# Fitting a helical minibinder to DndE

A histidine stood out at this site on DndE, a DNA sulfur modification protein of the Burkholderia cepacia complex. It sat on a helix between an arginine and, one turn away, a cysteine, beside a largely nonpolar surface that ended in a loop. Every structure and binding outcome described here was predicted by computer, and none was measured.

Target sequence: MKERIKLTAAARNQLVTLKRRTGIEHNNAICRHALCISLANPSIPPSEALSFNGGIEMDWRTLTGGEDALYHNLLVARLLSEGRRVTDASIQEIFLLHVHRGLSYLVSRRDSDLLIEMAKSLLAVGAH

Starting minibinder, 67 residues: MSEEEYDREELIRRLREIRERVREKLGERLENLEEMSLEEFIDDFEPYIFFLILFGSVVKKIEEEEE

In silico complex, binder last:
């Protein structure tokens, strides 16, 4: 992964909205949630060019909350589950697609849905 | 521009090792679920839960290829 992560202007605005709705204080935590939600969705995010003009930058270590290896390996696992080549380029590509899709998905949901997503995740672990 | 592909077998081996640490960490944390906030869930549980789900999909993909 690149050490510096760029997010779009749309993502910046989505993060403002999501912080207000959820009470979560930090952009990085919302980004981690968005990433996980999108990675759990089996559909392939559409490939599209991202413009980072007017967006946000943060370090990869900041985004992951210090869990660099864990999040890197979530991306690796997703690529392997799709039968795709695992390269630094493909890891970076799906990271950007998934975090941005995740943020758009979360913004489009009703205000209380984030607690519901937490409950669903716990049930999925229990079901194995 | 071509980029060197990671060694797939080495990645799978690493993911198996990480899975064991993830299971251990998650088990310790599940004992304290009763008053978990959303932010605590995101930080302490969610990526571990989704790692197990995604690695299950990796295992399934490998099994399909070994027909």
């Amino acid at each position: 992964m690149k050490e510096r992560i760029k997010l779009t202007a749309a993502a910046r605005n989505q993060l403002v909205t999501l912080k207000r709705r959820t009470g979560i204080e930090h952009n990085n935590a919302i980004c981690r949630h968005a990433l996980c939600i999108s990675l759990a969705n089996p559909s392939i995010p559409p490939s599209e060019a991202l413009s980072f003009n007017g967006g946000i930058e943060m370090d990869w270590r900041t985004l992951t909350g210090g869990e660099d290896a864990l999040y890197h390996n979530l991306l690796v696992a997703r690529l392997l589950s799709e039968g795709r080549r695992v390269t630094d380029a493909s890891i970076q590509e799906i990271f950007l697609l998934h975090v941005h899709r995740g943020l758009s998905y979360l913004v489009s949901r009703r205000d209380s849905d984030l607690l519901i997503e937490m409950a669903k995740s716990l049930l999925a672990v229990g079901a194995h | 521009m071509s980029e060197e592909e990671y060694d797939r077998e080495e990645l799978i081996r690493r993911l198996r090792e990480i899975r064991e640490r993830v299971r251990e960490k998650l088990g310790e944390r599940l004992e304290n679920l009763e008053e978990m906030s959303l932010e605590e869930f995101i930080d302490d549980f969610e990526p571990y839960i989704f790692f197990l789900i995604l690695f299950g999909s990796v295992v399934k993909k490998i099994e399909e290829e070994e027909e």

The binder's N-terminal loop lay along target residues R85 to A89, its first helix met target N73 to A77, and its second helix spanned the site from target I24 to S81. Each round tested substitutions in the parent sequence, the best design up to that point.

## Round 1: Y6K+E46V

The predicted consequence of Y6K+E46V was greatly weakened binding. In the binder's N-terminal loop, Y6 had formed a backbone hydrogen bond with target V86, hydrogen-bonded to D88 and rested against I91. On the second helix, E46 had hydrogen-bonded to target H33 and touched C36. The variant could not be placed reliably, so either change might have been responsible.

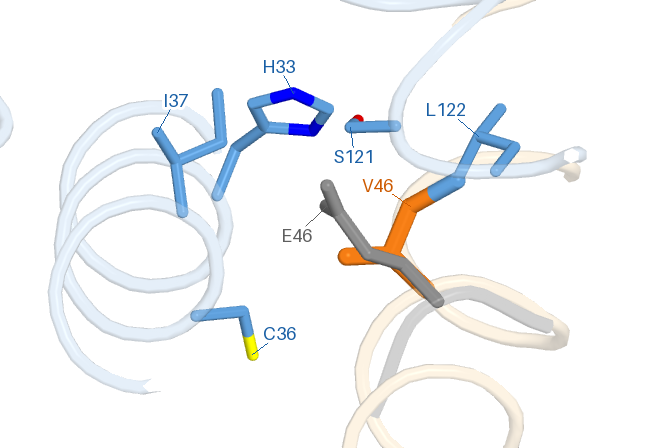
E46V near target H33, C36 and I37, with the old side chain in gray, the new one in orange and target residues in blue. The close-ups each come from a single predicted structure, whose polar contacts are dashed; the text follows the consensus of the predictions, so the two can differ.

## Round 2: R14F+Y48F

The computed binding outlook for R14F+Y48F was strongly negative. Binder R14, on the first helix, had only grazed target H72 and N73, while Y48, on the second, had leaned on target L70. No dependable arrangement emerged, and those modest contacts did not explain so large a loss.

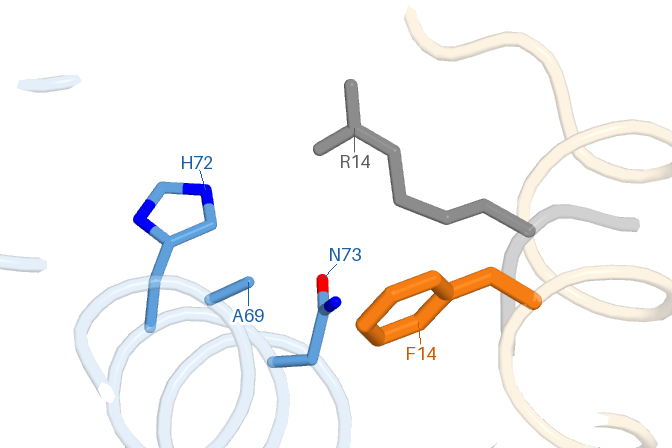
R14F beside target A69, H72 and N73.

## Round 3: E5D+L38D

With E5D+L38D in place, predicted binding fell steeply. Binder E5 had formed a salt bridge with target R85, and L38 had sat against target I24 and M118. A shorter acid might have strained the bridge, or a charge might have been costly among nonpolar neighbors. The modelled complex was too uncertain to tell.

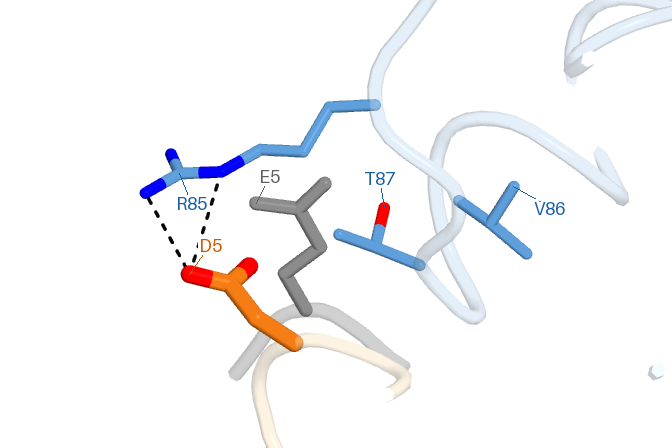
E5D alongside target R85, V86 and T87.

## Round 4: F50V

The expected consequence of F50V was strengthened binding. Midway along the binder's second helix, phenylalanine had contacted target C36, A40 and S121. Valine kept C36 and A40 but exchanged S121 for L74. The smaller side chain probably let the helix settle more comfortably into this nonpolar patch. F50V entered the parent sequence.

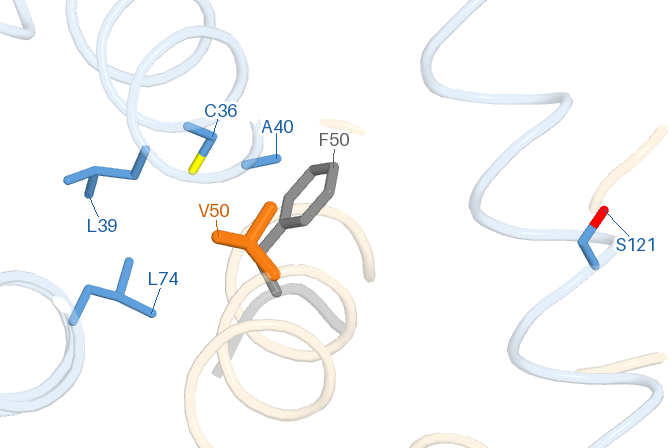
F50V among target C36, L39, A40, L74 and S121.

## Round 5: R14K+L33I

The modelled outlook for R14K+L33I was neutral. Binder R14 had brushed target N73, and L33, in the loop between the helices, had touched target K120 and L123. Neither replacement held a lasting contact, which suggested that the old ones contributed little. The parent sequence was retained.

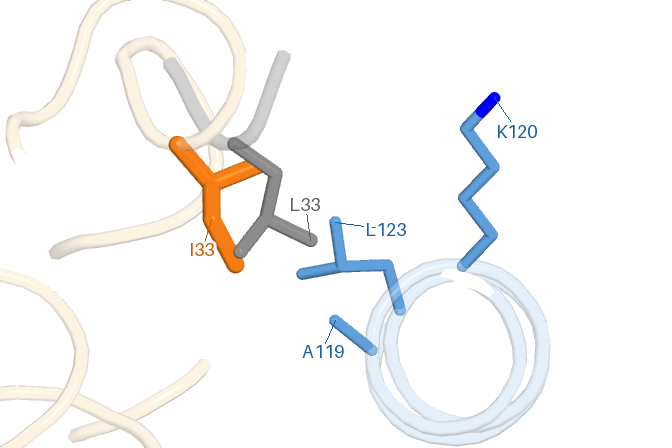
L33I near target A119, K120 and L123.

## Round 6: L33F

With L33F in place, predicted binding stayed about level. The larger ring also left target K120 and L123, while binder F41 regained contact with target M118. This loop position again appeared peripheral, and the substitution was not kept.

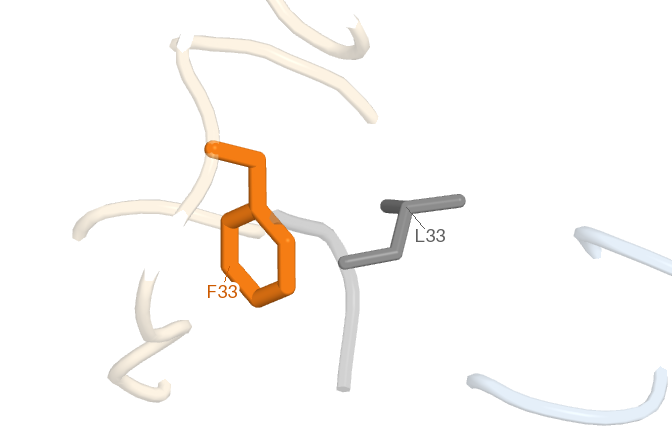
L33F, with the old binder overlaid on the new pose and no target residue close enough to draw.

## Round 7: R14K+I18F

The computed consequence of R14K+I18F was stronger binding. On the binder's first helix, I18 had scarcely reached target N73, whereas F18 lay against both N73 and L70. K14 made no persistent contact. Nearby, binder V50 gained target L39, and F51 shifted from target L74 to N73. The longer reach of the ring was the likelier cause, although I18F was never tested alone. Both substitutions joined F50V in the parent sequence.

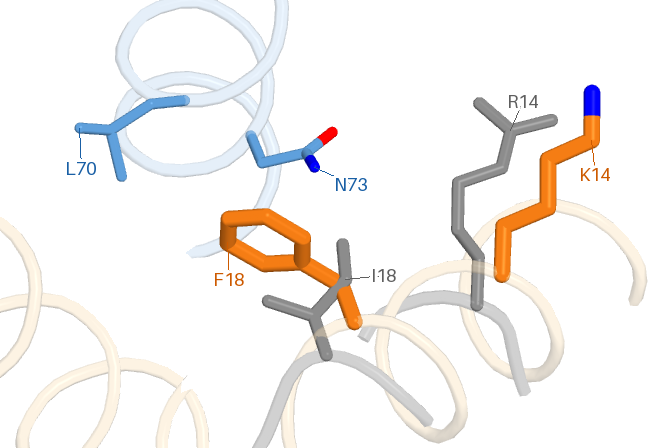
I18F and R14K, shown with target L70 and N73.

## Round 8: E39Q+L54A

The predicted outlook for E39Q+L54A was negative. Binder L54, on the second helix, had fitted among target L39, L74, A77 and R78, but alanine reached only A77. Binder E39 had rested on target I24, which glutamine merely skimmed. Lost nonpolar contact at position 54 was a plausible cause, though the pairing left this open.

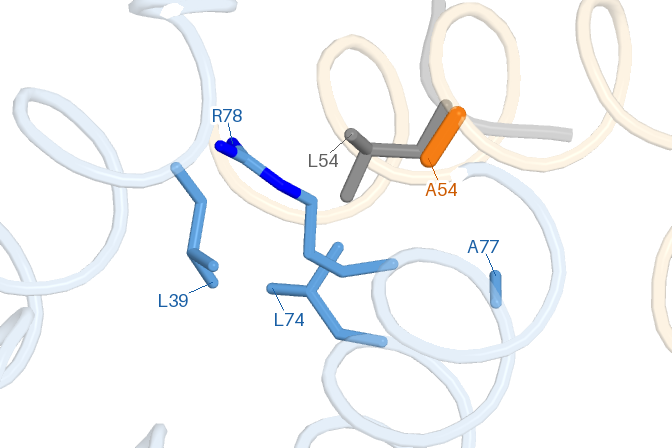
L54A amid target L39, L74, A77 and R78.

## Round 9: Y6H

With Y6H in place, expected binding fell. Histidine kept none of the tyrosine's contacts with target V86, T87, D88 and I91, not even the backbone hydrogen bond. Binder E5 also lost its close fit against target R85. The smaller, more polar ring apparently could not hold the N-terminal loop in position.

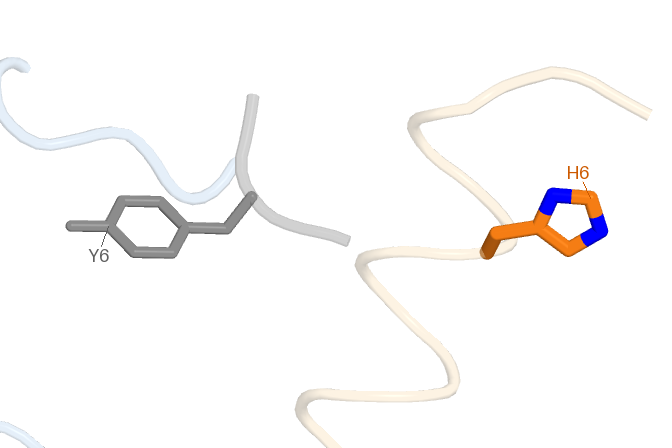
Y6H, with the old binder superimposed on the new pose and no target residue near enough to show.

## Round 10: S57N

The modelled consequence of S57N was essentially preserved binding. Late in the binder's second helix, serine and asparagine alike only brushed target S81, so either small polar residue seemed acceptable. The parent sequence kept serine.

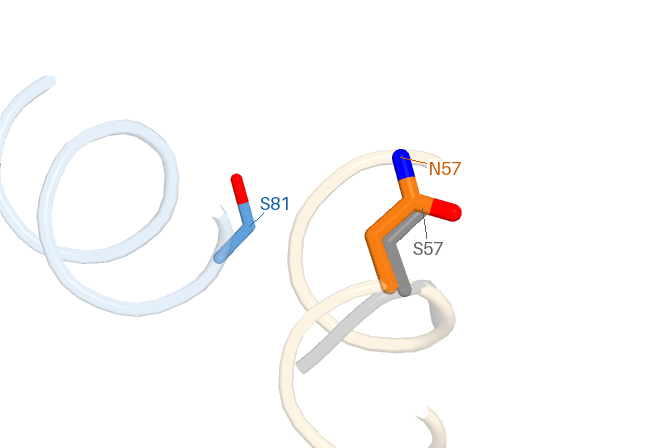
S57N next to target S81.

## Round 11: K61R

The computed outlook for K61R was neutral. Near the end of the same helix, binder K61 had touched target S81, and arginine reached E82 and G83 instead. No salt bridge to E82 appeared, so the change seemed only to trade one edge contact for another. It was not adopted.

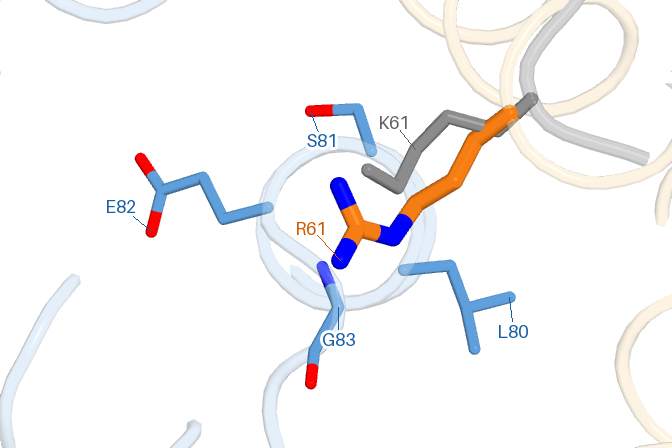
K61R beside target L80, S81, E82 and G83.

## Round 12: R29Y+F51Y

With R29Y+F51Y in place, predicted binding declined. Binder position 29, on the first helix, made no stable contact as either residue. On the second helix, F51 had lain against target N73 and A77, while tyrosine touched N73 and L74, and binder F18 lost N73. The added hydroxyl may have fitted poorly there, although an indirect effect of R29Y could not be excluded.

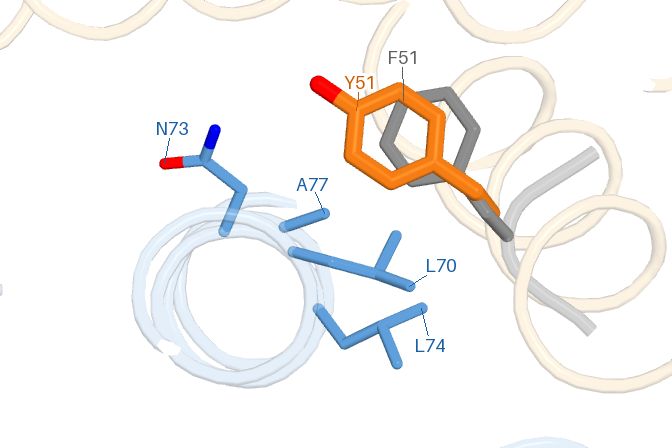
F51Y among target L70, N73, L74 and A77.

## Round 13: D43G+F51Y

The expected consequence of D43G+F51Y was weakened binding. Glycine removed the salt bridge between binder D43 and target R32, and could also have loosened the second helix. Binder Y51 again exchanged target A77 for L74. A repeated decline cast suspicion on the tyrosine, but the lost bridge offered an explanation of its own.

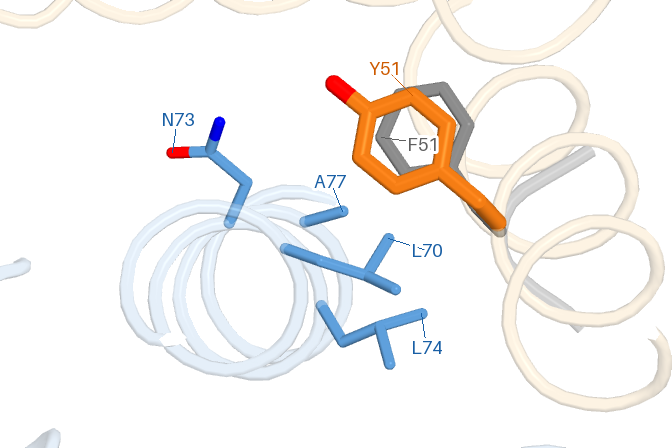
F51Y in this variant, with target L70, N73, L74 and A77.

## Round 14: E4Q

The predicted outlook for E4Q was neutral. In the binder's N-terminal loop, glutamate had only skirted target V86 and T87, and glutamine added a faint touch on D88. The charge seemed to matter little, and the parent sequence stood.

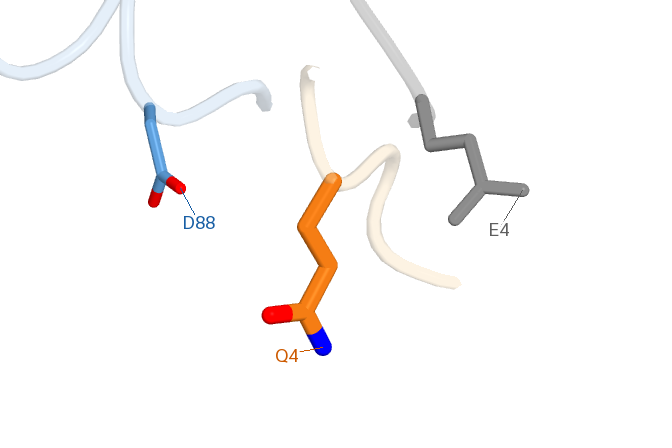
E4Q near target D88.

## Round 15: L11I+D43F

With L11I+D43F in place, modelled binding dropped. Binder L11, on the first helix, had nestled against target V76 and V86, while the differently branched isoleucine only grazed V76 and L80. Binder F43 gave up the salt bridge to target R32 for contact with I24 and A29. Either loss could have outweighed that new contact.

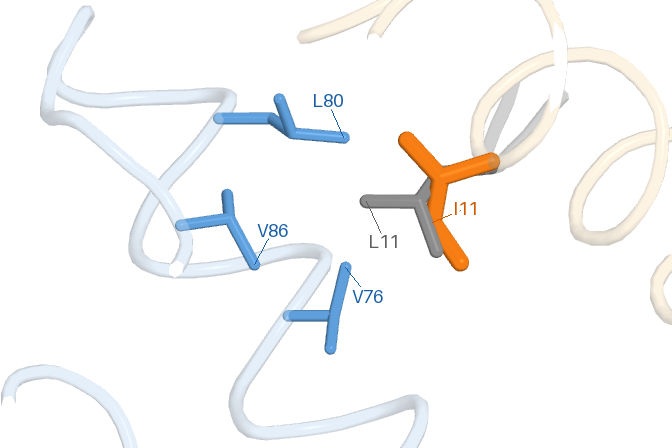
L11I with target V76, L80 and V86.

## Round 16: F41Q+F51L

The computed consequence of F41Q+F51L was much weaker binding. Early in the second helix, binder F41 had covered target M118, S121 and L122, but glutamine hardly reached L122. Binder L51 touched target N73 and L74 and left A77. Both changes removed an aromatic ring from the interface, and their effects could not be separated.

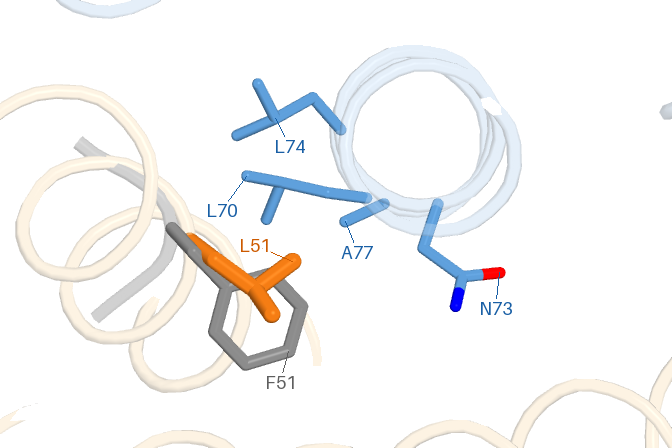
F51L facing target L70, N73, L74 and A77.

## Round 17: F51T

The modelled outlook for F51T was strongly negative. Threonine lost the ring's contacts with target N73 and A77 and only just reached L70 and L74. This lone substitution showed that binder position 51 mattered in the predictions. Together with the tyrosine and leucine variants, it suggested a preference for a large, flat, wholly nonpolar side chain.

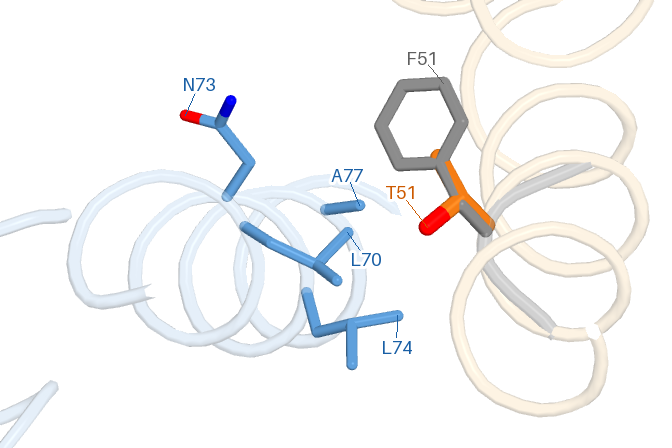
F51T opposite target L70, N73, L74 and A77.

## Round 18: Y6F+P47F

With Y6F+P47F in place, predicted binding fell sharply. Binder F6 kept the backbone hydrogen bond to target V86 but lost the hydrogen bond to D88 and the contact with I91. On the second helix, P47 had sat against target C36, L70 and Y71, and phenylalanine swapped C36 for L74. The missing hydroxyl, the extra bulk at position 47, or both may have done the damage.

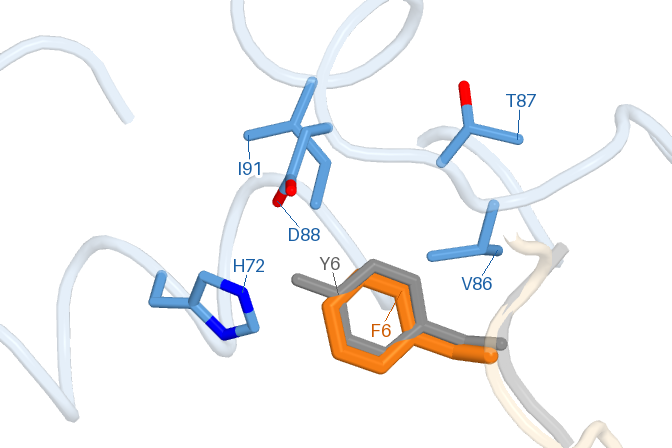
Y6F beside target H72, V86, T87, D88 and I91.

## Round 19: F18I+V58F

The expected consequence of F18I+V58F was greatly weakened binding. Restoring isoleucine at binder position 18 lost target L70 and left only a light touch on N73. Binder V58 had fitted against target A77, L80 and S81, but phenylalanine lost A77. The result was consistent with a useful F18, though crowding at position 58 may also have contributed.

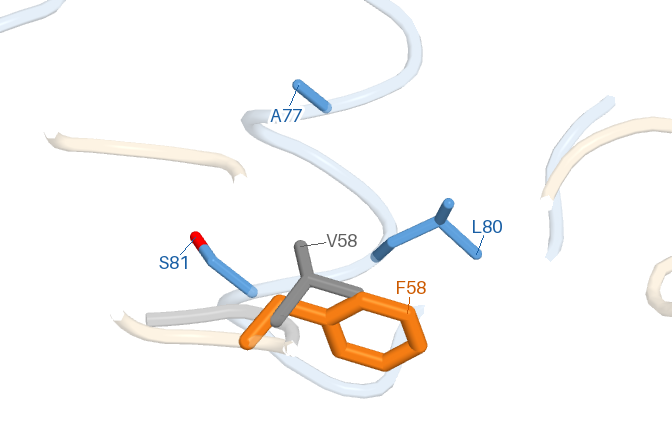
V58F against target A77, L80 and S81.

## What the target asks of a binder

The best design came from round 7 and carried R14K+I18F+F50V. It was predicted to bind far better than the starting design, with a confidently modelled interface.

Final sequence: MSEEEYDREELIRKLREFRERVREKLGERLENLEEMSLEEFIDDFEPYIVFLILFGSVVKKIEEEEE

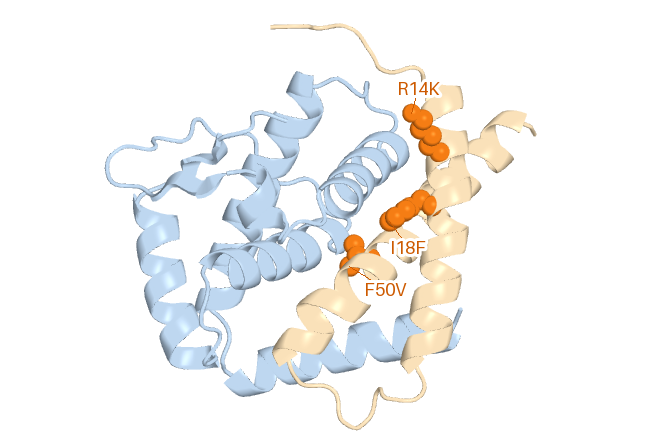
The final complex, with the target in pale blue, the binder in pale orange and side chains that differ from the start as orange spheres.

The predictions favored nonpolar side chains of well-matched size at the center. The clearest preferences were at adjacent binder positions: a compact valine at 50, against target C36, L39, A40 and L74, and phenylalanine at 51, against target N73 and A77. Paired substitutions gave more tentative support to binder F18 over target L70, F41 over target M118 and L122, leucine at binder positions 11 and 54, and the compact P47 and V58.

Among polar contacts, the predictions favored tyrosine at binder position 6, hydrogen-bonded to target V86 and D88. The best design also kept binder acids E5, D43 and E46 opposite target R85, R32 and H33, though none was tested alone. Binder positions 4, 33, 57 and 61 tolerated the changes tried. The changes to avoid, on these predictions, were replacing Y6 or F51, adding bulk at position 50 and, less certainly, removing those acids or putting polar side chains at binder positions 38 and 41.